The target is CUN60_10795, a UPF0250 family protein from Pseudomonadota, and the binder is a nanobody. The site is a patch where the target's helices and strands lie alongside its C-terminal end.

Target sequence: MSENSKMEELLQFPCSFAIKIMGFNHPELIAEVSAIIIKHTEGFNHEKDLQYKLSRAGNYLSITANINATSKAQLDSIYLALNSHPLVKITL

Starting nanobody: QVQLVESGGGLVQAGGSLRLSCTASGYTFEFEAMAWYRQAPGKERELVAAINKYGFPHYADSVKGRFTISRDNTKNTVSLQMDSLKPEDTAVYYCNAINVDDSDDGFSEFWGQGTQVTVSS

Here is the predicted structure of the unmutated complex.
């Protein structure tokens, strides 16, 4: 059984969920990540619900996006879109 | 010193199946993400599949529906089930793992030595 199946059994939707992203330091990164999340959530405001930190070397941004997760299907859609974006190094 | 060791590569006829496995040793922690990359002769290394610690997978378009990535966090093992293999899947397959840390980039990346997969027609 995959870890994805275990997570579904543990999460009780709706719930607060922190999506963590490591992205390349690029001027469009925050806007692009925000656009993906907004497409799949209601009420997401990147000024309120998104925090980021520049890596010490300056090459990456560590992003935390706090969402109201409503289903596993919603989370799957968000992770798929984030993982497909060229500015996203990896989702955590 | 983290070591990633791949196994399961080999020679298979088109339409066949192989299962790759990669186990991490040396330092015991749960990697944030694990992945398989591949590199064919004369080509760039490309992502095949990745899976984060929550179990959310991602696949290259060329392998969707044929390959399945999975991980066992208790053993720090990632596997790639490869079905319906095609000659264009021929490559050296590399295990990859990422740990978030306090390094200058905010993460450390680890690579295995690679395992050869050859799909004959």
């Amino acid at each position: 059984m995959s870890e994805n199946s275990k997570m579904e059994e543990l999460l009780q939707f709706p719930c607060s969920f922190a999506i963590k992203i490591m992205g390349f330091n690029h001027p469009e990164l925050i806007a692009e990540v925000s656009a993906i999340i907004i497409k799949h959530t209601e009420g997401f405001n990147h000024e309120k619900d998104l925090q980021y930190k520049l890596s010490r070397a300056g090459n990456y941004l560590s992003i935390t996006a706090n969402i109201n997760a409503t289903s596993k299907a919603q989370l799957d859609s968000i992770y798929l879109a984030l993982n497909s974006h060229p500015l996203v190094k990896i989702t955590l | 010193q983290v070591q990633l060791v791949e196994s399961g590569g080999g020679l298979v006829q088109a339409g066949g199946s192989l299962r790759l496995s990669c186990t991490a040793s040396g330092y015991t922690f749960e990697f944030e993400a694990m992945a398989w990359y591949r590199q064919a002769p004369g080509k760039e290394r490309e992502l095949v599949a990745a899976i984060n610690k929550y179990g959310f997978p991602h696949y290259a378009d060329s392998v969707k529906g044929r390959f399945t990535i999975s991980r066992d966090n208790t053993k720090n093992t990632v596997s790639l089930q490869m079905d319906s293999l095609k000659p264009e899947d021929t490559a050296v397959y590399y295990c990859n793992a990422i740990n978030v840390d306090d390094s200058d980039d905010g993460f450390s990346e680890f690579w295995g030595q690679g395992t050869q997969v050859t799909v004959s027609s």

Residues are numbered sequentially along each chain, not by an antibody scheme. Every structure and every change in binding described here is computed, not measured. Each mutant is built on, and compared with, the best design so far, called the working design.

## Mutant 1

What happens with N52Y and F107L? The binder's N52, in CDR2, rests against target L92, and its F107, in CDR3, lies on target M22, Y60 and K89.

Prediction: The mutant comes out far behind, with no reliable docked structure. Tyrosine may be too bulky at 52, but the loss of the ring at 107 could also matter.

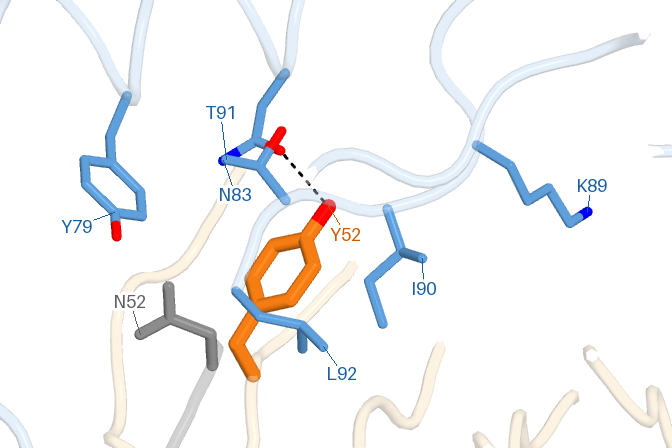
Binder N52Y near target Y79, T91 and L92, with the old side chain gray, the new one orange and target residues blue. Here and below, any dashes link polar atoms that lie close in one sampled model; only those that persist from model to model count as bonds in the text.

## Mutant 2

How do Y54F and V100Y fare? The binder's Y54 (CDR2) touches target M7 and L92, and its V100 (CDR3) also meets L92.

Prediction: They land far behind, and the complex cannot be placed with confidence. A large ring at 100 might crowd L92, though its effect cannot be separated from that of the lost hydroxyl at 54.

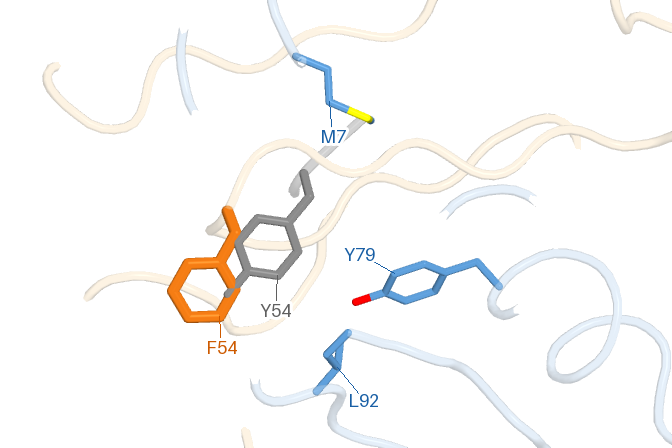
Binder Y54F near target M7, Y79 and L92.

## Mutant 3

What about H58L with D104F? The binder's H58 (CDR2) sits against target N83. Its D104 (CDR3) forms a salt bridge with target R56 and backbone hydrogen bonds with R56 and A57.

Prediction: This pair falls far behind, without a dependable pose. Phenylalanine cannot keep the salt bridge, a plausible cost, and leucine removes a polar group beside N83.

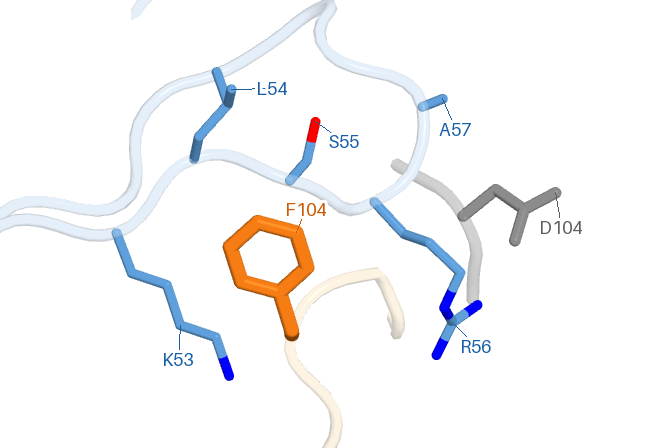
Binder D104F, superimposed, near target R56 and A57.

## Mutant 4

Do G55D and S103T change anything? The binder's G55 (CDR2) only grazes target N4, and its S103 (CDR3) just brushes target R56.

Prediction: The mutant comes out about level and is not kept. D55 meets target K6, as do the binder's E30, through a salt bridge, and K53, through its backbone. T103 has no lasting contact. These peripheral gains seem to add little.

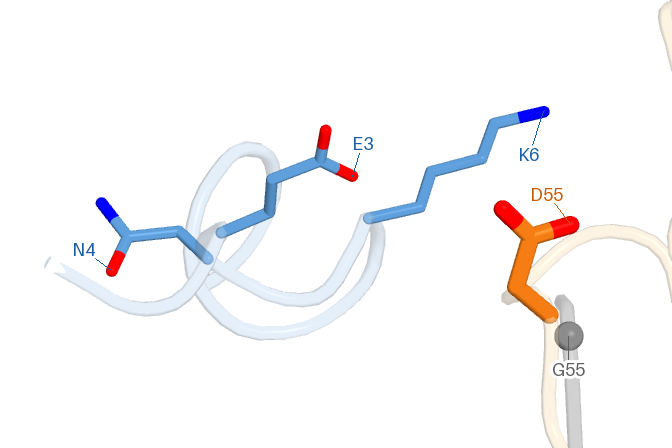
Binder G55D near target E3, N4 and K6.

## Mutant 5

What follows from A33V, G55A and S103I? The binder's A33 (CDR1) lies against target I90, while G55 and S103 skim target N4 and R56.

Prediction: The trio ends up far behind, with no trustworthy binding mode. There may be too little room for valine against I90, but any of the three could be responsible.

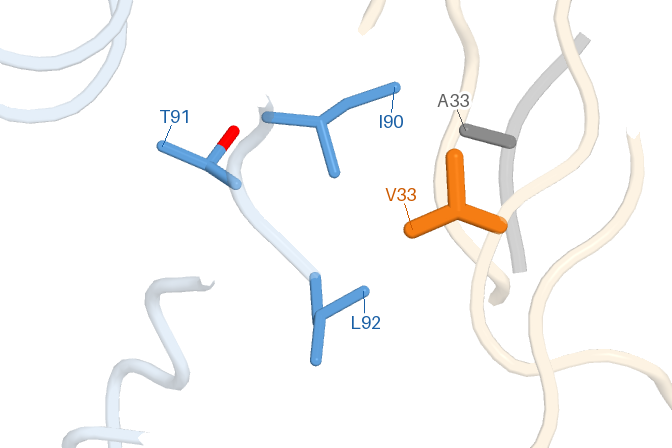
Binder A33V near target I90, T91 and L92.

## Mutant 6

How does CDR3 respond to D105M and F107I? The binder's D105 hydrogen-bonds to target N59 and touches Y60, and its F107 covers target M22, Y60 and K89.

Prediction: The mutant comes out far ahead and becomes the working design. The nanobody shifts on the target. M105 stretches across target Q51, Y52, K53, S62, I63 and T64, with a backbone hydrogen bond to S62, while I107 meets M22 and S62.

The binder's D102 and D104 give up their bonds to target R56, but its E32 gains a salt bridge to target K20 and its framework Y37 a hydrogen bond to target K89. A flexible, uncharged methionine probably lies along these strands more easily than aspartate, although the two substitutions share the credit.

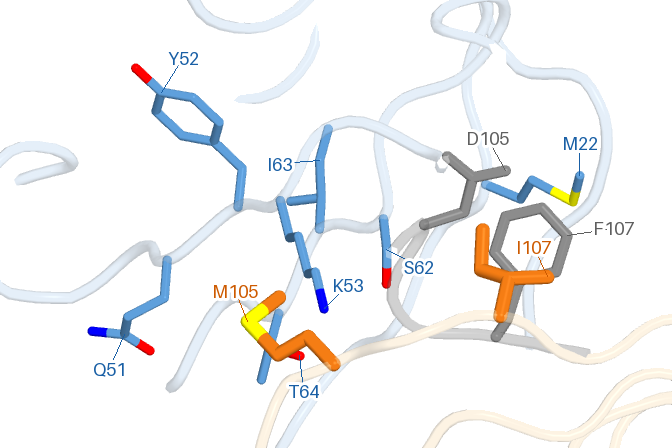
Binder D105M and F107I, superimposed, near target M22, Q51, Y52, K53, S62, I63 and T64.

## Mutant 7

What do P57L and D104F do in this pose? The binder's P57 (CDR2) is at the edge of target N83, and its D104 now holds target K53 by a salt bridge and a backbone hydrogen bond.

Prediction: They finish far behind. L57 still hardly reaches N83, while F104 settles against target K20, I21, S62, I63 and L92. The pose moves, and the binder loses D102's salt bridge to target K20 and M105's contact with target Q51. The new packing apparently fails to replace the charge pairs.

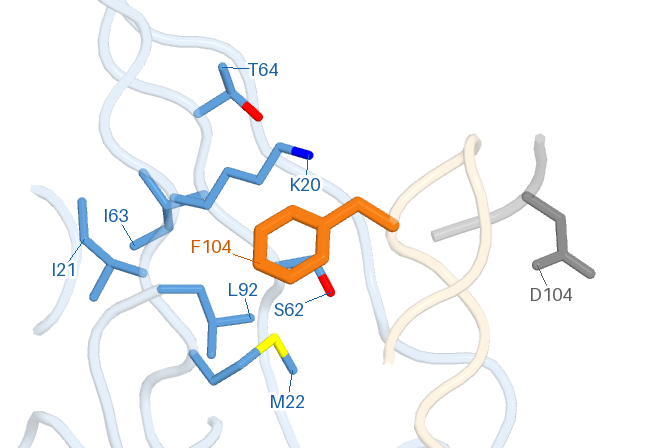
Binder D104F, superimposed, near target K20, I21, S62, I63 and L92.

## Mutant 8

What is the effect of F56I and I98S? The binder's F56 (CDR2) leans on target D76 and Y79, and its I98 (CDR3) on target I90 and L92.

Prediction: The result is far behind, and no convincing complex forms. Both side chains shrink, which likely takes away packing in two separate parts of the site.

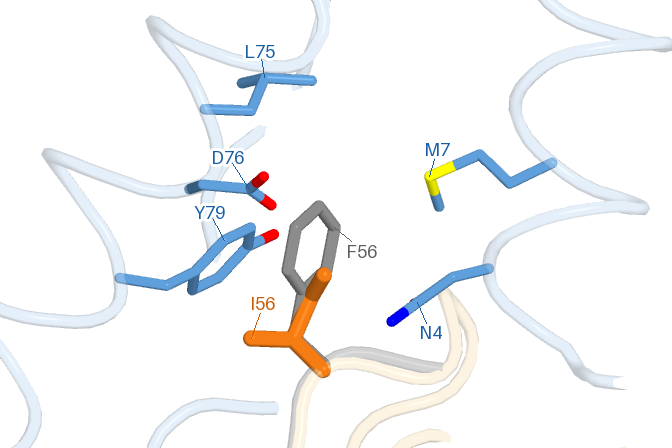
Binder F56I, superimposed, near target M7, D76 and Y79.

## Mutant 9

How about F56Y with P57T? The binder's F56 rests on target D76 and Y79, and P57 makes only glancing contact with target N83.

Prediction: This mutant comes out ahead and is carried forward. Y56 touches target M7, L75, D76 and Y79, and hydrogen-bonds to both the side chain and backbone of D76. T57 remains marginal, but the binder's H58 gains a hydrogen bond to the backbone of target N83. Tyrosine probably helps by keeping the ring and adding a donor, though replacing proline may also let the loop adjust.

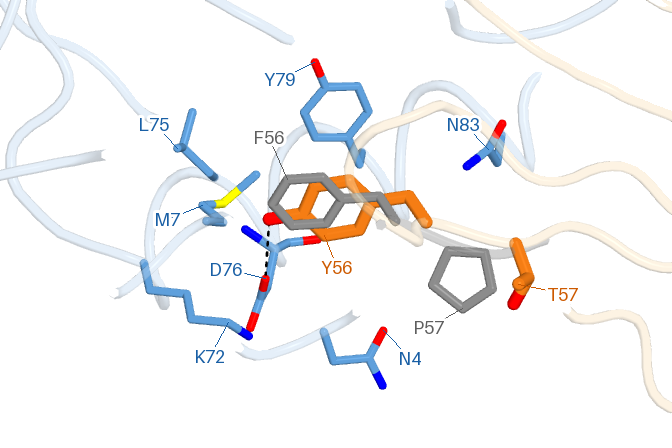
Binder F56Y and P57T near target M7, L75, D76, Y79 and N83.

## Mutant 10

Where do A50M and G55Q lead? In CDR2, the binder's A50 contacts target I90, and G55 sits at the fringe of target N4.

Prediction: The mutant drops far behind, its placement uncertain. Since position 55 has accepted aspartate, crowding of I90 by methionine is a reasonable suspicion, but it is not tested alone.

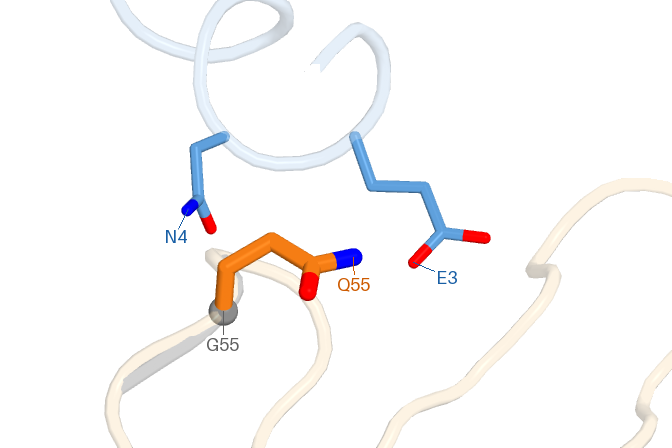
Binder G55Q, superimposed, near target E3 and N4.

## Mutant 11

What happens with Y56H and T57W? The binder's Y56 lies among target M7, L75, D76 and Y79 and hydrogen-bonds to D76, while T57 grazes target N83.

Prediction: The pair comes out behind. H56 keeps one hydrogen bond to D76 but loses the bond to its backbone and the contact with L75. W57 reaches target M1. The shorter histidine seems to fill this spot less completely than tyrosine.

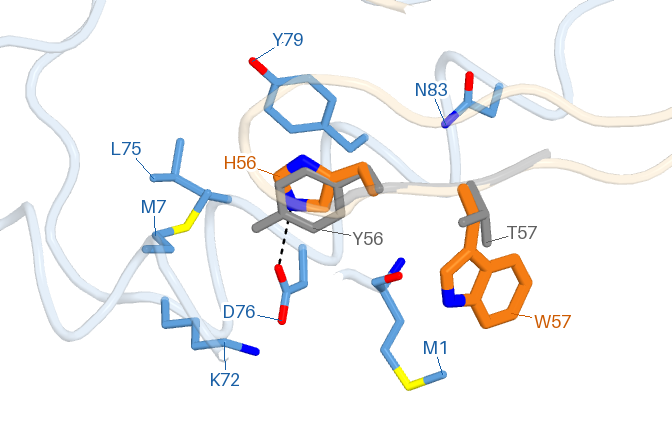
Binder Y56H and T57W near target M1, M7, L75, D76 and Y79.

## Mutant 12

Do A35G, G106S and E109W matter? Each old binder residue touches the target only lightly: A35 (CDR1) at I90, G106 (CDR3) at K53, and E109 (CDR3) at M22 and K89.

Prediction: Together they come out far behind. G35 and S106 have no stable contacts, and W109 only brushes target I90. The pose shifts, separating the binder's A33 from target I90 and L92 and breaking Y37's bond to target K89. Residues with little direct contact may still help seat the binder.

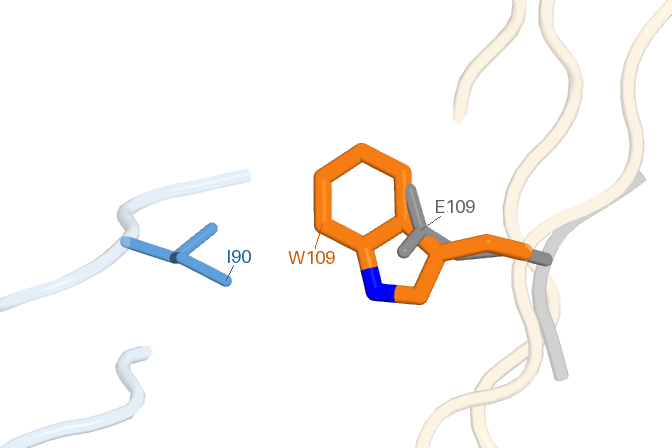
Binder E109W, superimposed, near target I90.

## Mutant 13

How do E32D, H58K and I98Y fare? The binder's E32 (CDR1) pairs with target K20 and touches L92. Its H58 rests on target N83 and hydrogen-bonds to that residue's backbone, and its I98 meets target I90 and L92.

Prediction: The mutant moves ahead and takes over as the working design. D32 keeps L92 but gives up the salt bridge. K58 stays on N83 and hydrogen-bonds to the backbone of target V88 and K89, while Y98 adds target M22 to I90 and L92.

The binder's N52 trades a hydrogen bond to target L92 for one to T91, and its K53 no longer sits close to the like-charged target K20. Lysine's reach and tyrosine's broader surface are plausible benefits, though neither is isolated.

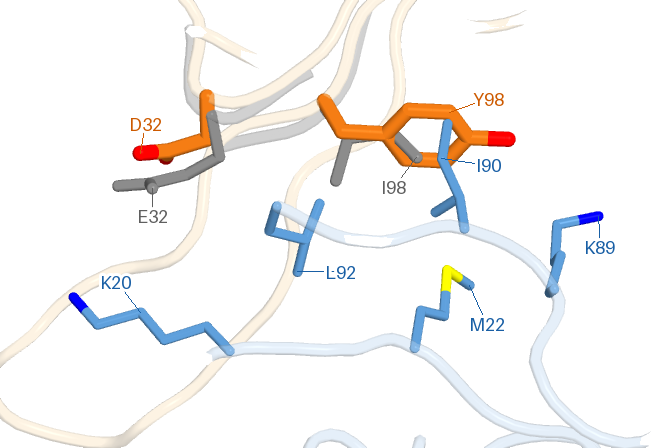
Binder I98Y and E32D near target K20, M22, I90 and L92.

## Mutant 14

What comes of D32Y and N52Y? Both old binder residues touch target L92, and N52 also hydrogen-bonds to target T91.

Prediction: This mutant is far behind, with no credible docking. Two added rings probably overfill the space around the target's C-terminus. Both mutants carrying N52Y fare this way, each with a second substitution.

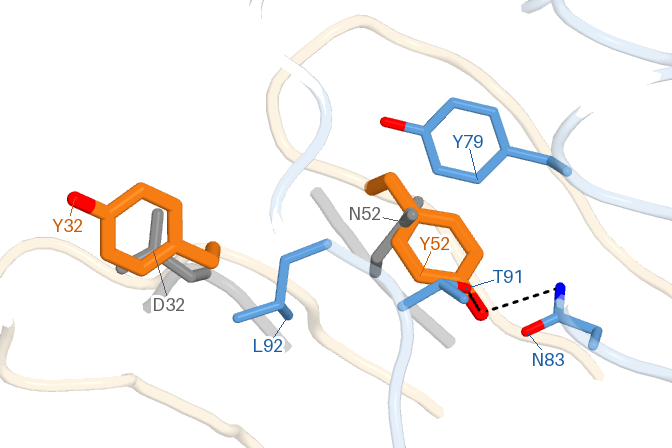
Binder N52Y and D32Y near target Y79, N83, T91 and L92.

## Mutant 15

What is the effect of Y54F, Y98F and E109A? The binder's Y54 now lies on target M7 and F17, and its Y98 on target M22, I90 and L92. E109 has no persistent contact.

Prediction: The three come out behind. F54 keeps both partners, F98 loses L92, and A109 stays clear of the target. The binder's D104 loses its salt bridge to target K53, and the binder's own K53 approaches target K20 again. Thinner packing and poorer charge pairing may both contribute.

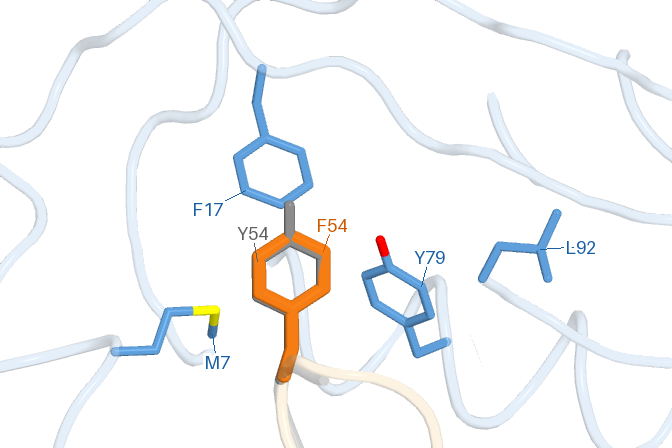
Binder Y54F near target M7, F17, Y79 and L92.

## Mutant 16

What about Y54H with G106Y? The binder's Y54 contacts target M7 and F17, and G106 skims target K53.

Prediction: The mutant is roughly even with the working design, which stays. H54 holds the same partners, and Y106 meets target R56. The two charge changes of mutant 15 recur, so either they cost little or the new contact offsets them.

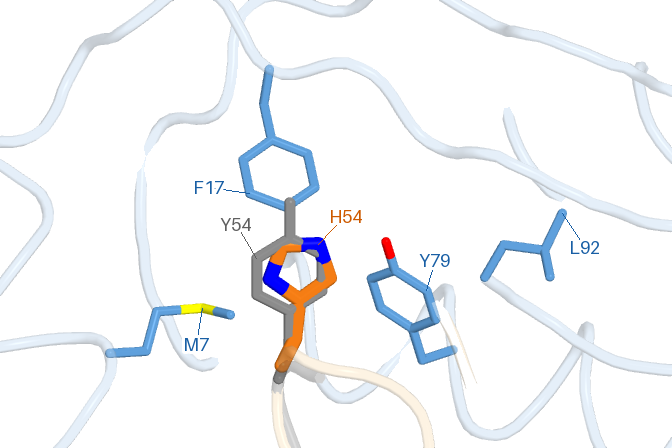
Binder Y54H near target M7, F17, Y79 and L92.

## Mutant 17

How do Y54M and I107Q compare? The binder's Y54 sits on target M7 and F17, and its I107 on target M22, S62 and L92.

Prediction: They fall behind. M54 keeps its partners and adds target Y79, but Q107 leaves its patch and only grazes target R56. The binder also loses A33's contact with target L92, D104's salt bridge and M105's contact with target Q51. Polar glutamine likely anchors CDR3 less well than isoleucine.

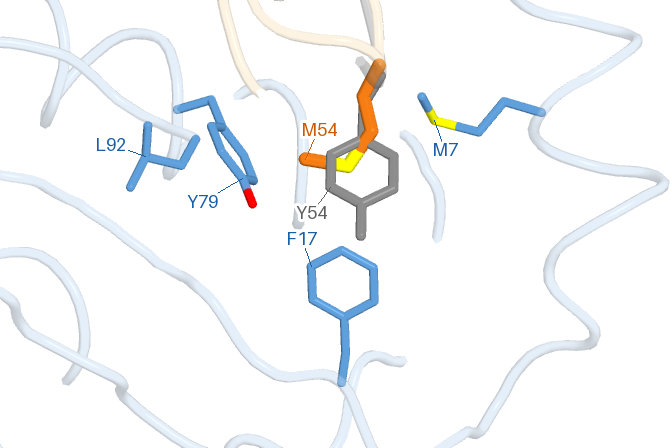
Binder Y54M near target M7, F17, Y79 and L92.

## What this target wants

The best design is mutant 13, which carries E32D, F56Y, P57T, H58K, I98Y, D105M and F107I. It comes out far ahead of the start in the prediction, with a confidently modelled interface.

Final nanobody: QVQLVESGGGLVQAGGSLRLSCTASGYTFEFDAMAWYRQAPGKERELVAAINKYGYTKYADSVKGRFTISRDNTKNTVSLQMDSLKPEDTAVYYCNAYNVDDSDMGISEFWGQGTQVTVSS

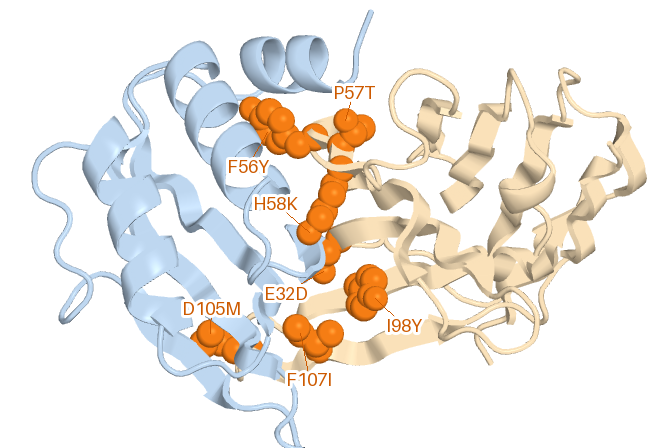
The whole final complex, with the target pale blue, the binder pale orange and side chains changed from the start as orange spheres.

The predictions favor nonpolar cover for the target's M22, I90 and L92, supplied by the binder's Y98 and I107, with compact A33, A50 and V100 alongside. They also favor methionine at binder position 105, lying across target residues 51 to 53 and 62 to 64. On the helical side, tyrosine at binder position 56 both packs and hydrogen-bonds to target D76. Binder position 54 is less clear-cut, as several side chains keep contact with target M7 and F17.

Polar groups complete the modelled interface. The binder's acidic D102 and D104 pair with target K20 and K53, its K58 reaches the backbone of target V88 and K89, and its N52 and Y37 hydrogen-bond to target T91 and K89.

Although every substitution is tested in combination, the predictions argue against extra bulk at binder positions 32, 33, 50, 52 and 100, smaller side chains at 56 and 98, phenylalanine in place of the charge at 104, and a polar residue at 107.